Biochemist: What is the starting design, and how does it sit on its target?

Structural biologist: It is a nanobody against an SDR family NAD(P)-dependent oxidoreductase from Actinomycetes, possibly just one domain of it. Every structure and outcome here reflects a model's prediction rather than a laboratory measurement.

Biochemist: I have these sequences, numbered sequentially rather than by an antibody scheme.

Target: MTRAEVPDAIDLGLAGRVVLVTGGVRGVGAGISSVFAGQGATVVTCARRAVEGLPYEFHSCDVRDDDAVKALIDAIVEKHGRLDVVVNNAGGSPYV

Starting nanobody: EVQLVESGGGLVQAGGSLRLSCVASGITVDTNWMAWYRQPPGNERDWVATIYRRRIYYADSVKGRFTVSRDNAKNTLYLQMNSLEPEDTATYYCWDEDNGIWGQGTLVTVSS

Backbone model:
């Protein structure tokens, strides 16, 4: 197999990585989710409002509530065995 | 296939308590990511609580008053609601986040 010989693109390959994108359900957040999924990552999204029909795993959470976010993160690690990246997009702030 | 049926709603006075049930079929409440939502009259569905395995977390508005539990033998999720206030008036839904399936809802009315 010579697929590794694609020289003008960096294949960052995130297979096996788990990424949480808060508010990754629309707008900029959906774009971020798509980029990570396109790199092979398992993408988990969350929002307070239930969102259906996403191509990503979605769980309810109010990201303004630190205890809820901690519980969500712990649950993601329990289900997937790891959490590698948290993108804090919800609430208009990309940083926690 | 997957069905969720809520019950236990009714009319209750402020300060009172109710316990809601969500009986599931086609899934196991023990292994699925499950949530309670509520829809106040004229408003959108609002998140109440989530349970996954032993992890449970709540919206700030209900912390300390509402408790989620489950009975795996009956494949049933519960929402114990204490110290009810008129603002808790809503149709309450359980939601299977893994399959995107909602129950039909049960109406809770809290009068002053």
């Amino acid at each position: 197999m010579t697929r590794a010989e694609v020289p003008d693109a960096i294949d960052l390959g995130l297979a096996g990585r788990v990424v949480l994108v808060t508010g990754g359900v629309r707008g900029v957040g959906a774009g971020i989710s798509s980029v990570f999924a396109g790199q092979g990552a398992t993408v988990v999204t969350c929002a307070r409002r239930a969102v259906e029909g996403l191509p990503y795993e979605f769980h309810s959470c109010d990201v303004r509530d630190d205890d809820a976010v901690k519980a969500l993160i712990d649950a993601i690690v329990e289900k997937h065995g790891r959490l590698d990246v948290v993108v804090n997009n919800a609430g208009g702030s990309p940083y926690v | 296939e997957v069905q969720l049926v809520e019950s236990g709603g009714g009319l209750v006075q402020a300060g009172g308590s109710l316990r809601l049930s969500c009986v599931a079929s086609g899934i196991t409440v023990d292994t699925n990511w499950m949530a309670w939502y509520r829809q106040p009259p004229g408003n959108e569905r609002d998140w109440v609580a989530t349970i996954y395995r032993r992890r449970i977390y709540y919206a700030d508005s209900v912390k300390g008053r509402f408790t989620v539990s489950r009975d795996n033998a009956k494949n049933t999720l519960y929402l114990q609601m204490n110290s009810l206030e008129p603002e808790d008036t809503a149709t309450y839904y359980c939601w299977d986040e893994d399959n995107g399936i909602w129950g039909q809802g049960t109406l809770v009315t809290v009068s002053s």

Structural biologist: The nanobody's CDR1 and CDR2 face the target's helix from Asp67 to Lys79. CDR3 and the framework cover the target's strand from Glu57 to Cys61 and neighbouring loops.

Biochemist: The opening round is p.Trp33Gln. This CDR1 tryptophan rests on the target's His59, Leu72, Ala75, Ile76 and Lys79. Gain or loss for binding?

Structural biologist: A large predicted loss, with no reliable pose. Polar glutamine probably cannot replace a broad ring spanning strand and helix.

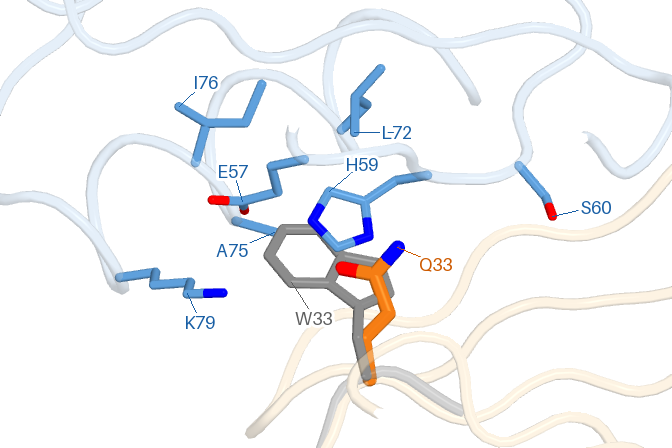
p.Trp33Gln overlaid on the earlier pose near target His59, Leu72 and Ile76, with the old side chain gray, the new orange and target residues blue. Only one of the repeated predictions is pictured each time, with dashes for its possible hydrogen bonds; the text follows the consensus of the predictions, so the two can differ.

Biochemist: In CDR2, Thr50 only grazes the target's Ser60. Should p.Thr50Ser leave binding intact or change it?

Structural biologist: Change it for the better, by prediction, so this becomes the parent sequence. Serine still grazes Ser60. Nanobody Trp47 and Asp60 gain contact with target Cys61 and Asp65 respectively, while nanobody Tyr57 loses Cys61 and its hydrogen bond to the Ser60 backbone. Removing a methyl may let the surfaces resettle, though these exchanges don't clearly explain the gain.

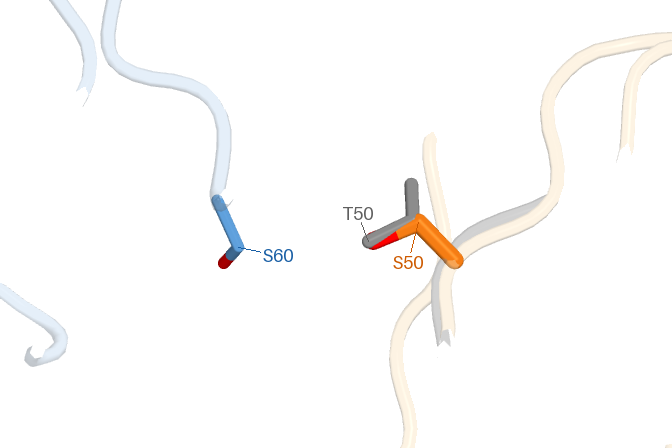
p.Thr50Ser beside target Ser60.

Biochemist: CDR2's Tyr57 lies against the target's Ala68, Ala71 and Leu72. Is p.Tyr57Asp predicted to bind better?

Structural biologist: No, predicted much worse. Aspartate reaches only Ala68, and losses elsewhere include nanobody Asp46's salt bridge to target Arg48. A short, charged group probably suits this nonpolar patch poorly.

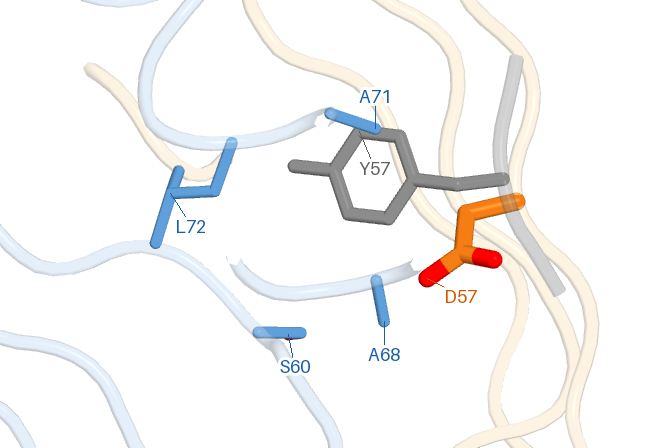
p.Tyr57Asp with target Ser60, Ala68, Ala71 and Leu72.

Biochemist: Our new Ser50 just brushes the target's Ser60. Is p.Ser50His a gain or a loss?

Structural biologist: A heavy predicted loss, and the model cannot place the nanobody with confidence. Since serine also beats threonine, space here is probably tight.

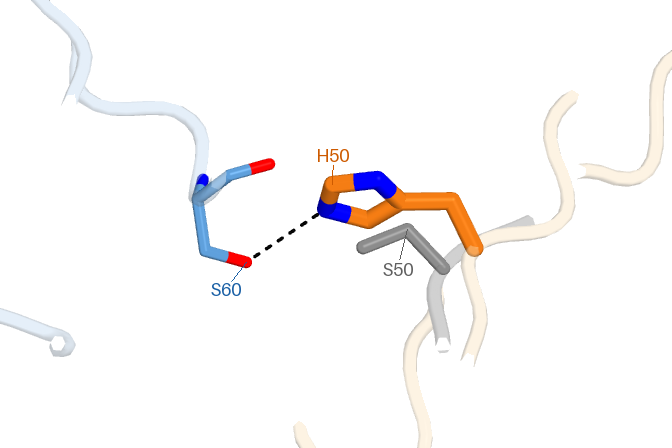
p.Ser50His beside target Ser60.

Biochemist: Arg53 in CDR2 leans on the target's Glu78. Does p.Arg53Asn alter binding?

Structural biologist: It is expected to leave it intact, and the parent sequence stands. Asparagine keeps that contact and adds a hydrogen bond to Glu78, so positive charge seems optional.

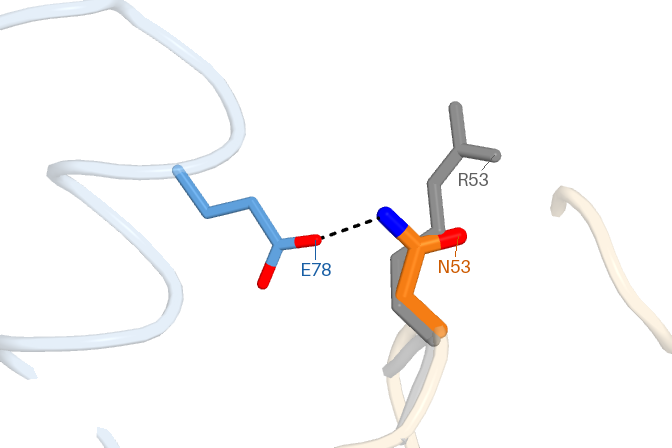
p.Arg53Asn beside target Glu78.

Biochemist: Back to Tyr57, on the target's Ala68, Ala71 and Leu72. Does p.Tyr57Phe make the better binder?

Structural biologist: No, it is predicted worse, though less drastically than aspartate. Phenylalanine retains only Ala71, and nanobody Trp33 and Tyr52 lose target Ile76 and Ala75 respectively. The hydroxyl may help seat the ring, even though it shows no hydrogen bond to the target in the parent sequence.

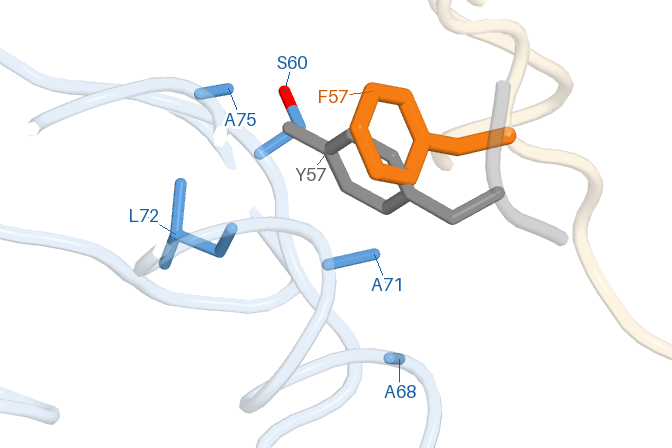
p.Tyr57Phe with target Ala68, Ala71, Leu72 and Ala75.

Biochemist: CDR3's Glu97 touches the target's His59 and hydrogen-bonds to it and to Ser60, backbone included. Which way does p.Glu97Asp go?

Structural biologist: Toward a large predicted loss. Aspartate holds His59 but lets go of Ser60, and nanobody Trp95 trades target Phe58 for Glu52. The charge is unchanged, so reach probably matters.

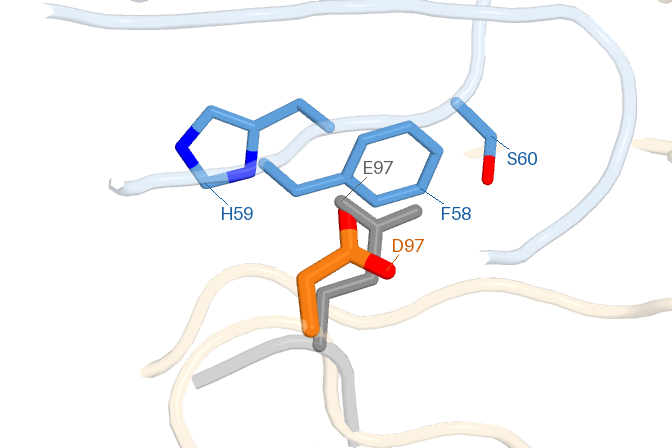
p.Glu97Asp with target Phe58, His59 and Ser60.

Biochemist: Tyr58 in CDR2 skims the target's Asp65 and Ala68. Should I expect p.Tyr58Asp to change binding?

Structural biologist: No, predicted binding stays about level. Aspartate is just as marginal a contact, probably too distant for its charge to matter.

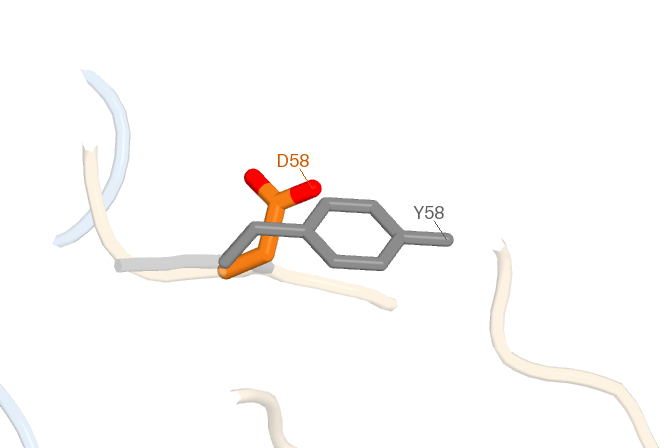
p.Tyr58Asp, with no target residue close enough to draw.

Biochemist: Trp33 covers the target's His59 and the helix face from Leu72 to Lys79. Is p.Trp33Phe predicted better?

Structural biologist: No, predicted far worse, with no trustworthy pose. Being aromatic is apparently insufficient; the site may need tryptophan's larger ring system.

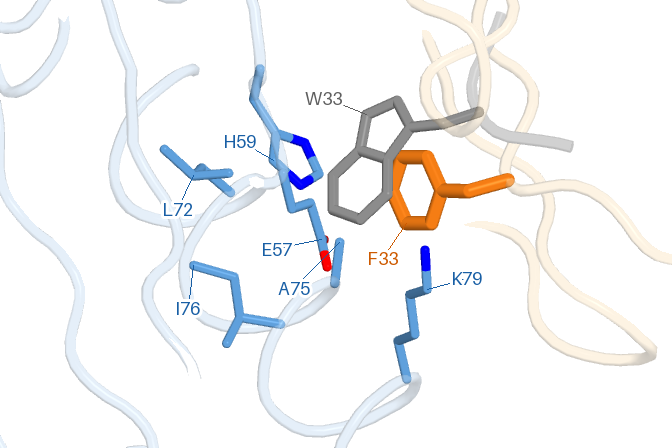
p.Trp33Phe with target His59, Leu72, Ala75, Ile76 and Lys79.

Biochemist: CDR2's Arg55 lies over the target's Asp74 and Ala75, forming salt bridges with Asp74 and Glu78. Is p.Arg55Lys a gain or a loss?

Structural biologist: Neither; a predicted wash, so arginine stays. Lysine keeps the packing without the salt bridges, while nanobody Tyr57 regains its bond to the target's Ser60 backbone. Those bridges seem dispensable, perhaps because water competes for exposed charges.

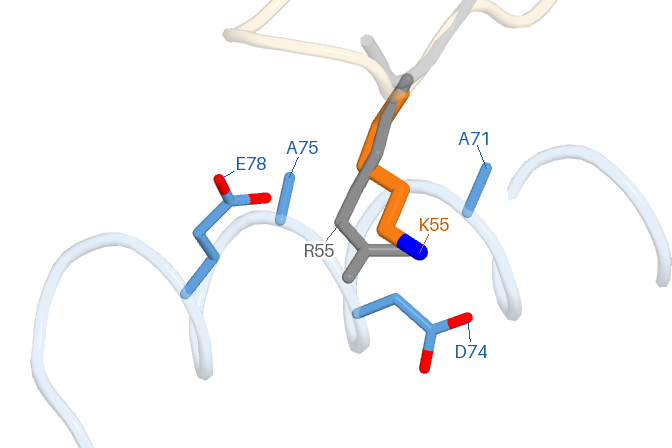
p.Arg55Lys with target Ala71, Asp74, Ala75 and Glu78.

Biochemist: Arg53 again, against the target's Glu78. Does p.Arg53Glu preserve binding or shift it?

Structural biologist: The prediction shifts sharply for the worse, and the pose becomes uncertain. Since neutral asparagine is tolerated, repulsion from Glu78 is a likelier cause than the missing positive charge.

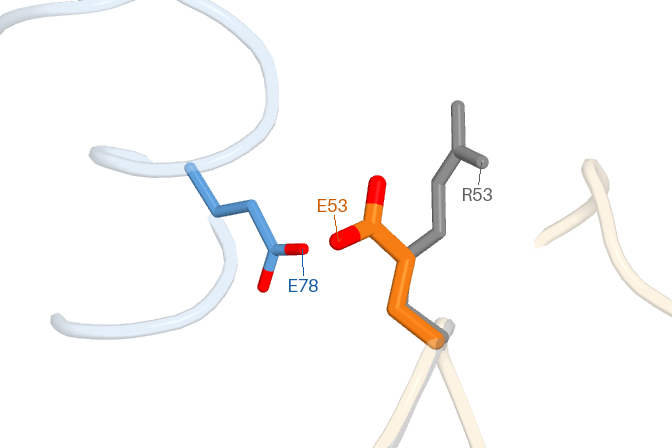
p.Arg53Glu overlaid on the earlier pose beside target Glu78.

Biochemist: Would p.Tyr58Ser bind better, with that tyrosine at the fringe of the target's Asp65 and Ala68?

Structural biologist: No, predicted comparable. Serine remains at the fringe too, suggesting that the ring contributes little.

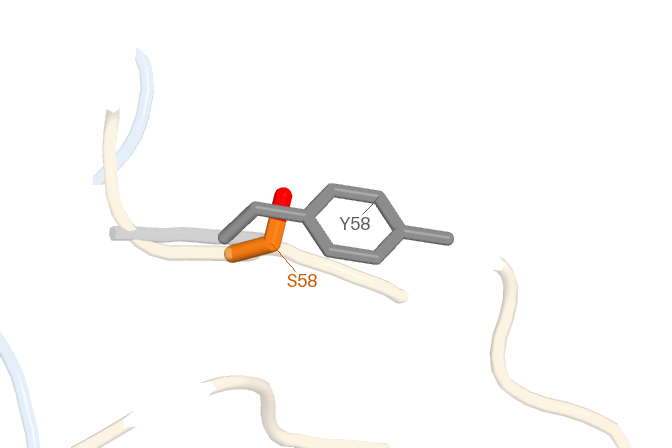
p.Tyr58Ser, with no target residue within drawing range.

Biochemist: Gly100 in CDR3 hardly meets the target's Glu52. Does p.Gly100Ile gain or lose?

Structural biologist: It is predicted to lose, even though isoleucine now packs against Glu52. A hydrocarbon is a poor partner for a carboxylate, and the loop may also need glycine's flexibility.

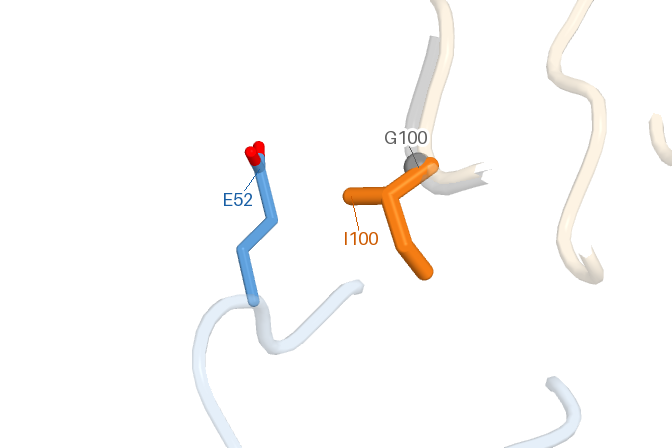
p.Gly100Ile beside target Glu52.

Biochemist: Glu97 hydrogen-bonds to the target's His59 and Ser60. Will p.Glu97Gly leave binding as it is?

Structural biologist: It should change it greatly for the worse, and no dependable pose emerges. Glycine has no side chain to make those bonds, which probably anchor CDR3.

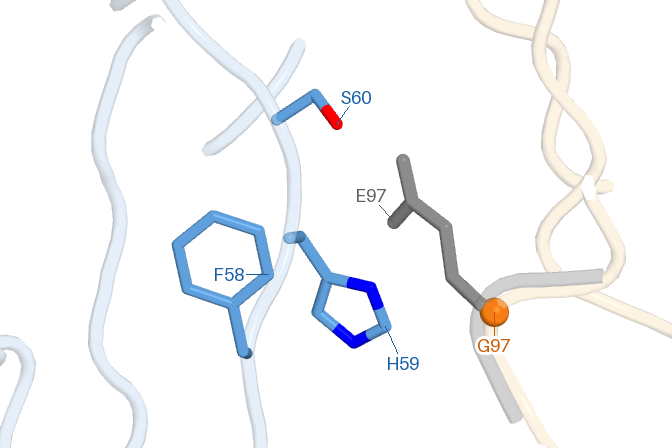
p.Glu97Gly overlaid on the earlier pose near target Phe58, His59 and Ser60.

Biochemist: What about p.Arg53Lys, at the contact with the target's Glu78? Is it the better binder?

Structural biologist: No, predicted much the same. Lysine also rests on Glu78, consistent with a position that accepts neutral or positive polar residues.

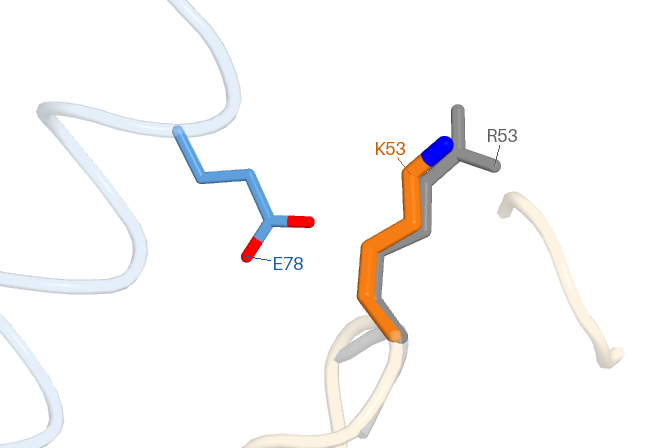
p.Arg53Lys beside target Glu78.

Biochemist: Now p.Trp33Leu, where tryptophan spans the target's His59, Leu72, Ala75, Ile76 and Lys79. Gain or loss?

Structural biologist: A severe predicted loss, with no convincing placement. As glutamine and phenylalanine fare similarly, tryptophan's size and shape probably count for more than hydrophobicity alone.

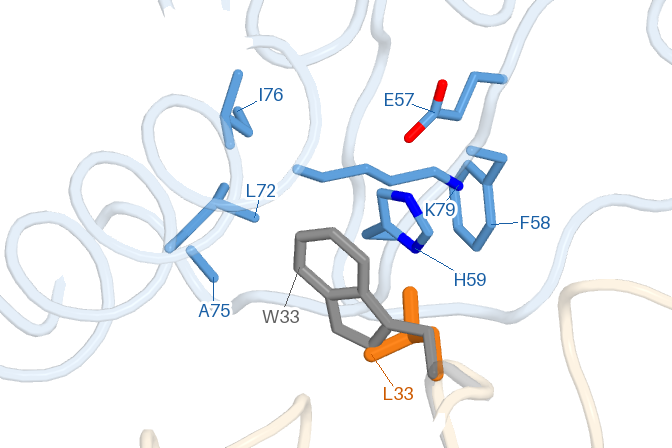
p.Trp33Leu overlaid on the earlier pose near target His59, Leu72, Ala75 and Ile76.

Biochemist: Does p.Glu97Tyr, replacing the hydrogen-bond partner of the target's His59 and Ser60, keep binding or change it?

Structural biologist: It changes predicted binding much for the worse, leaving the pose unresolved. Tyrosine can hydrogen-bond, but its rigid bulk probably cannot reproduce glutamate's geometry.

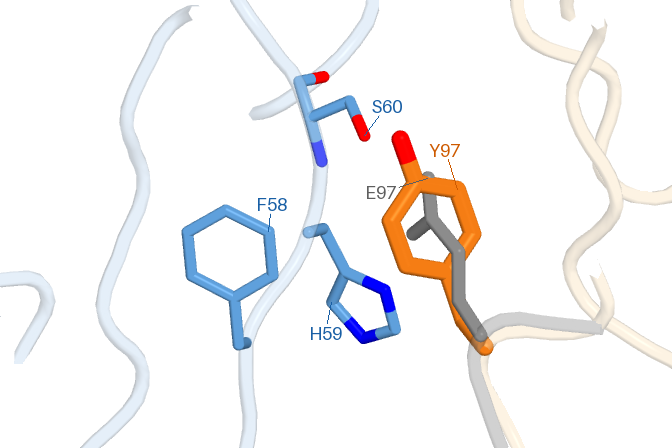
p.Glu97Tyr overlaid on the earlier pose near target Phe58, His59 and Ser60.

Biochemist: Arg55 contacts the target's Ala75 and pairs with Asp74 and Glu78. Is p.Arg55Val predicted to bind better?

Structural biologist: Yes, predicted better, and it becomes the parent sequence. Valine packs against target Ala71 as well as Asp74 and Ala75. Nanobody Arg54 takes over the salt bridge to target Glu78, and Tyr57 recovers its bond to the target's Ser60 backbone. Lysine restores that bond too, without benefit, so the likelier causes are valine's fit against the alanines and Arg54's new pairing.

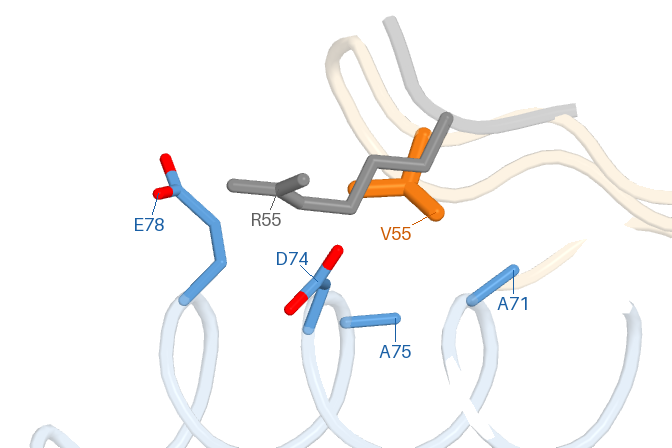
p.Arg55Val with target Ala71, Asp74, Ala75 and Glu78.

Biochemist: Which design is best overall?

Structural biologist: The one carrying p.Thr50Ser and p.Arg55Val. It is predicted to bind far better than the start, with a confidently modelled interface.

Final nanobody: EVQLVESGGGLVQAGGSLRLSCVASGITVDTNWMAWYRQPPGNERDWVASIYRRVIYYADSVKGRFTVSRDNAKNTLYLQMNSLEPEDTATYYCWDEDNGIWGQGTLVTVSS

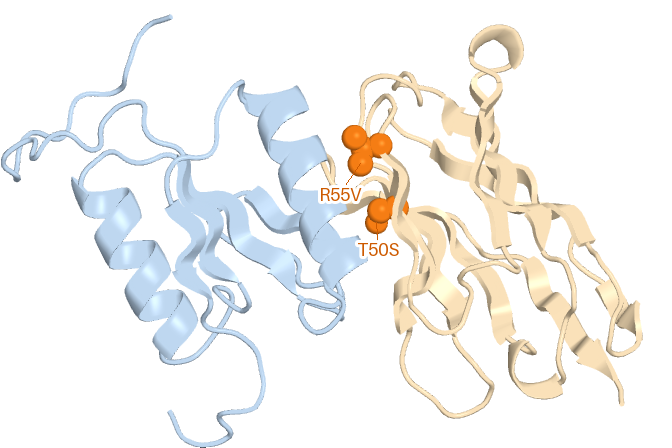
The final complex, with the target pale blue, the nanobody pale orange and the changed side chains as orange spheres.

Biochemist: So what does this target want from a binder?

Structural biologist: The predictions favor three nanobody anchors: Trp33 spanning the target's His59 and nonpolar helix face, Tyr57 against target Ala68 and Ala71, and Glu97 long enough to bond with target His59 and Ser60. Every replacement tried at these positions lowers predicted binding, even the conservative ones.

Around them, the predictions favor a small serine at nanobody position 50, a compact nonpolar valine at 55 and glycine over isoleucine at 100. Position 58 is permissive, and 53 accepts arginine, lysine or asparagine. They argue against shrinking the anchors, adding bulk at 50, or putting an acid at 53, facing the target's Glu78.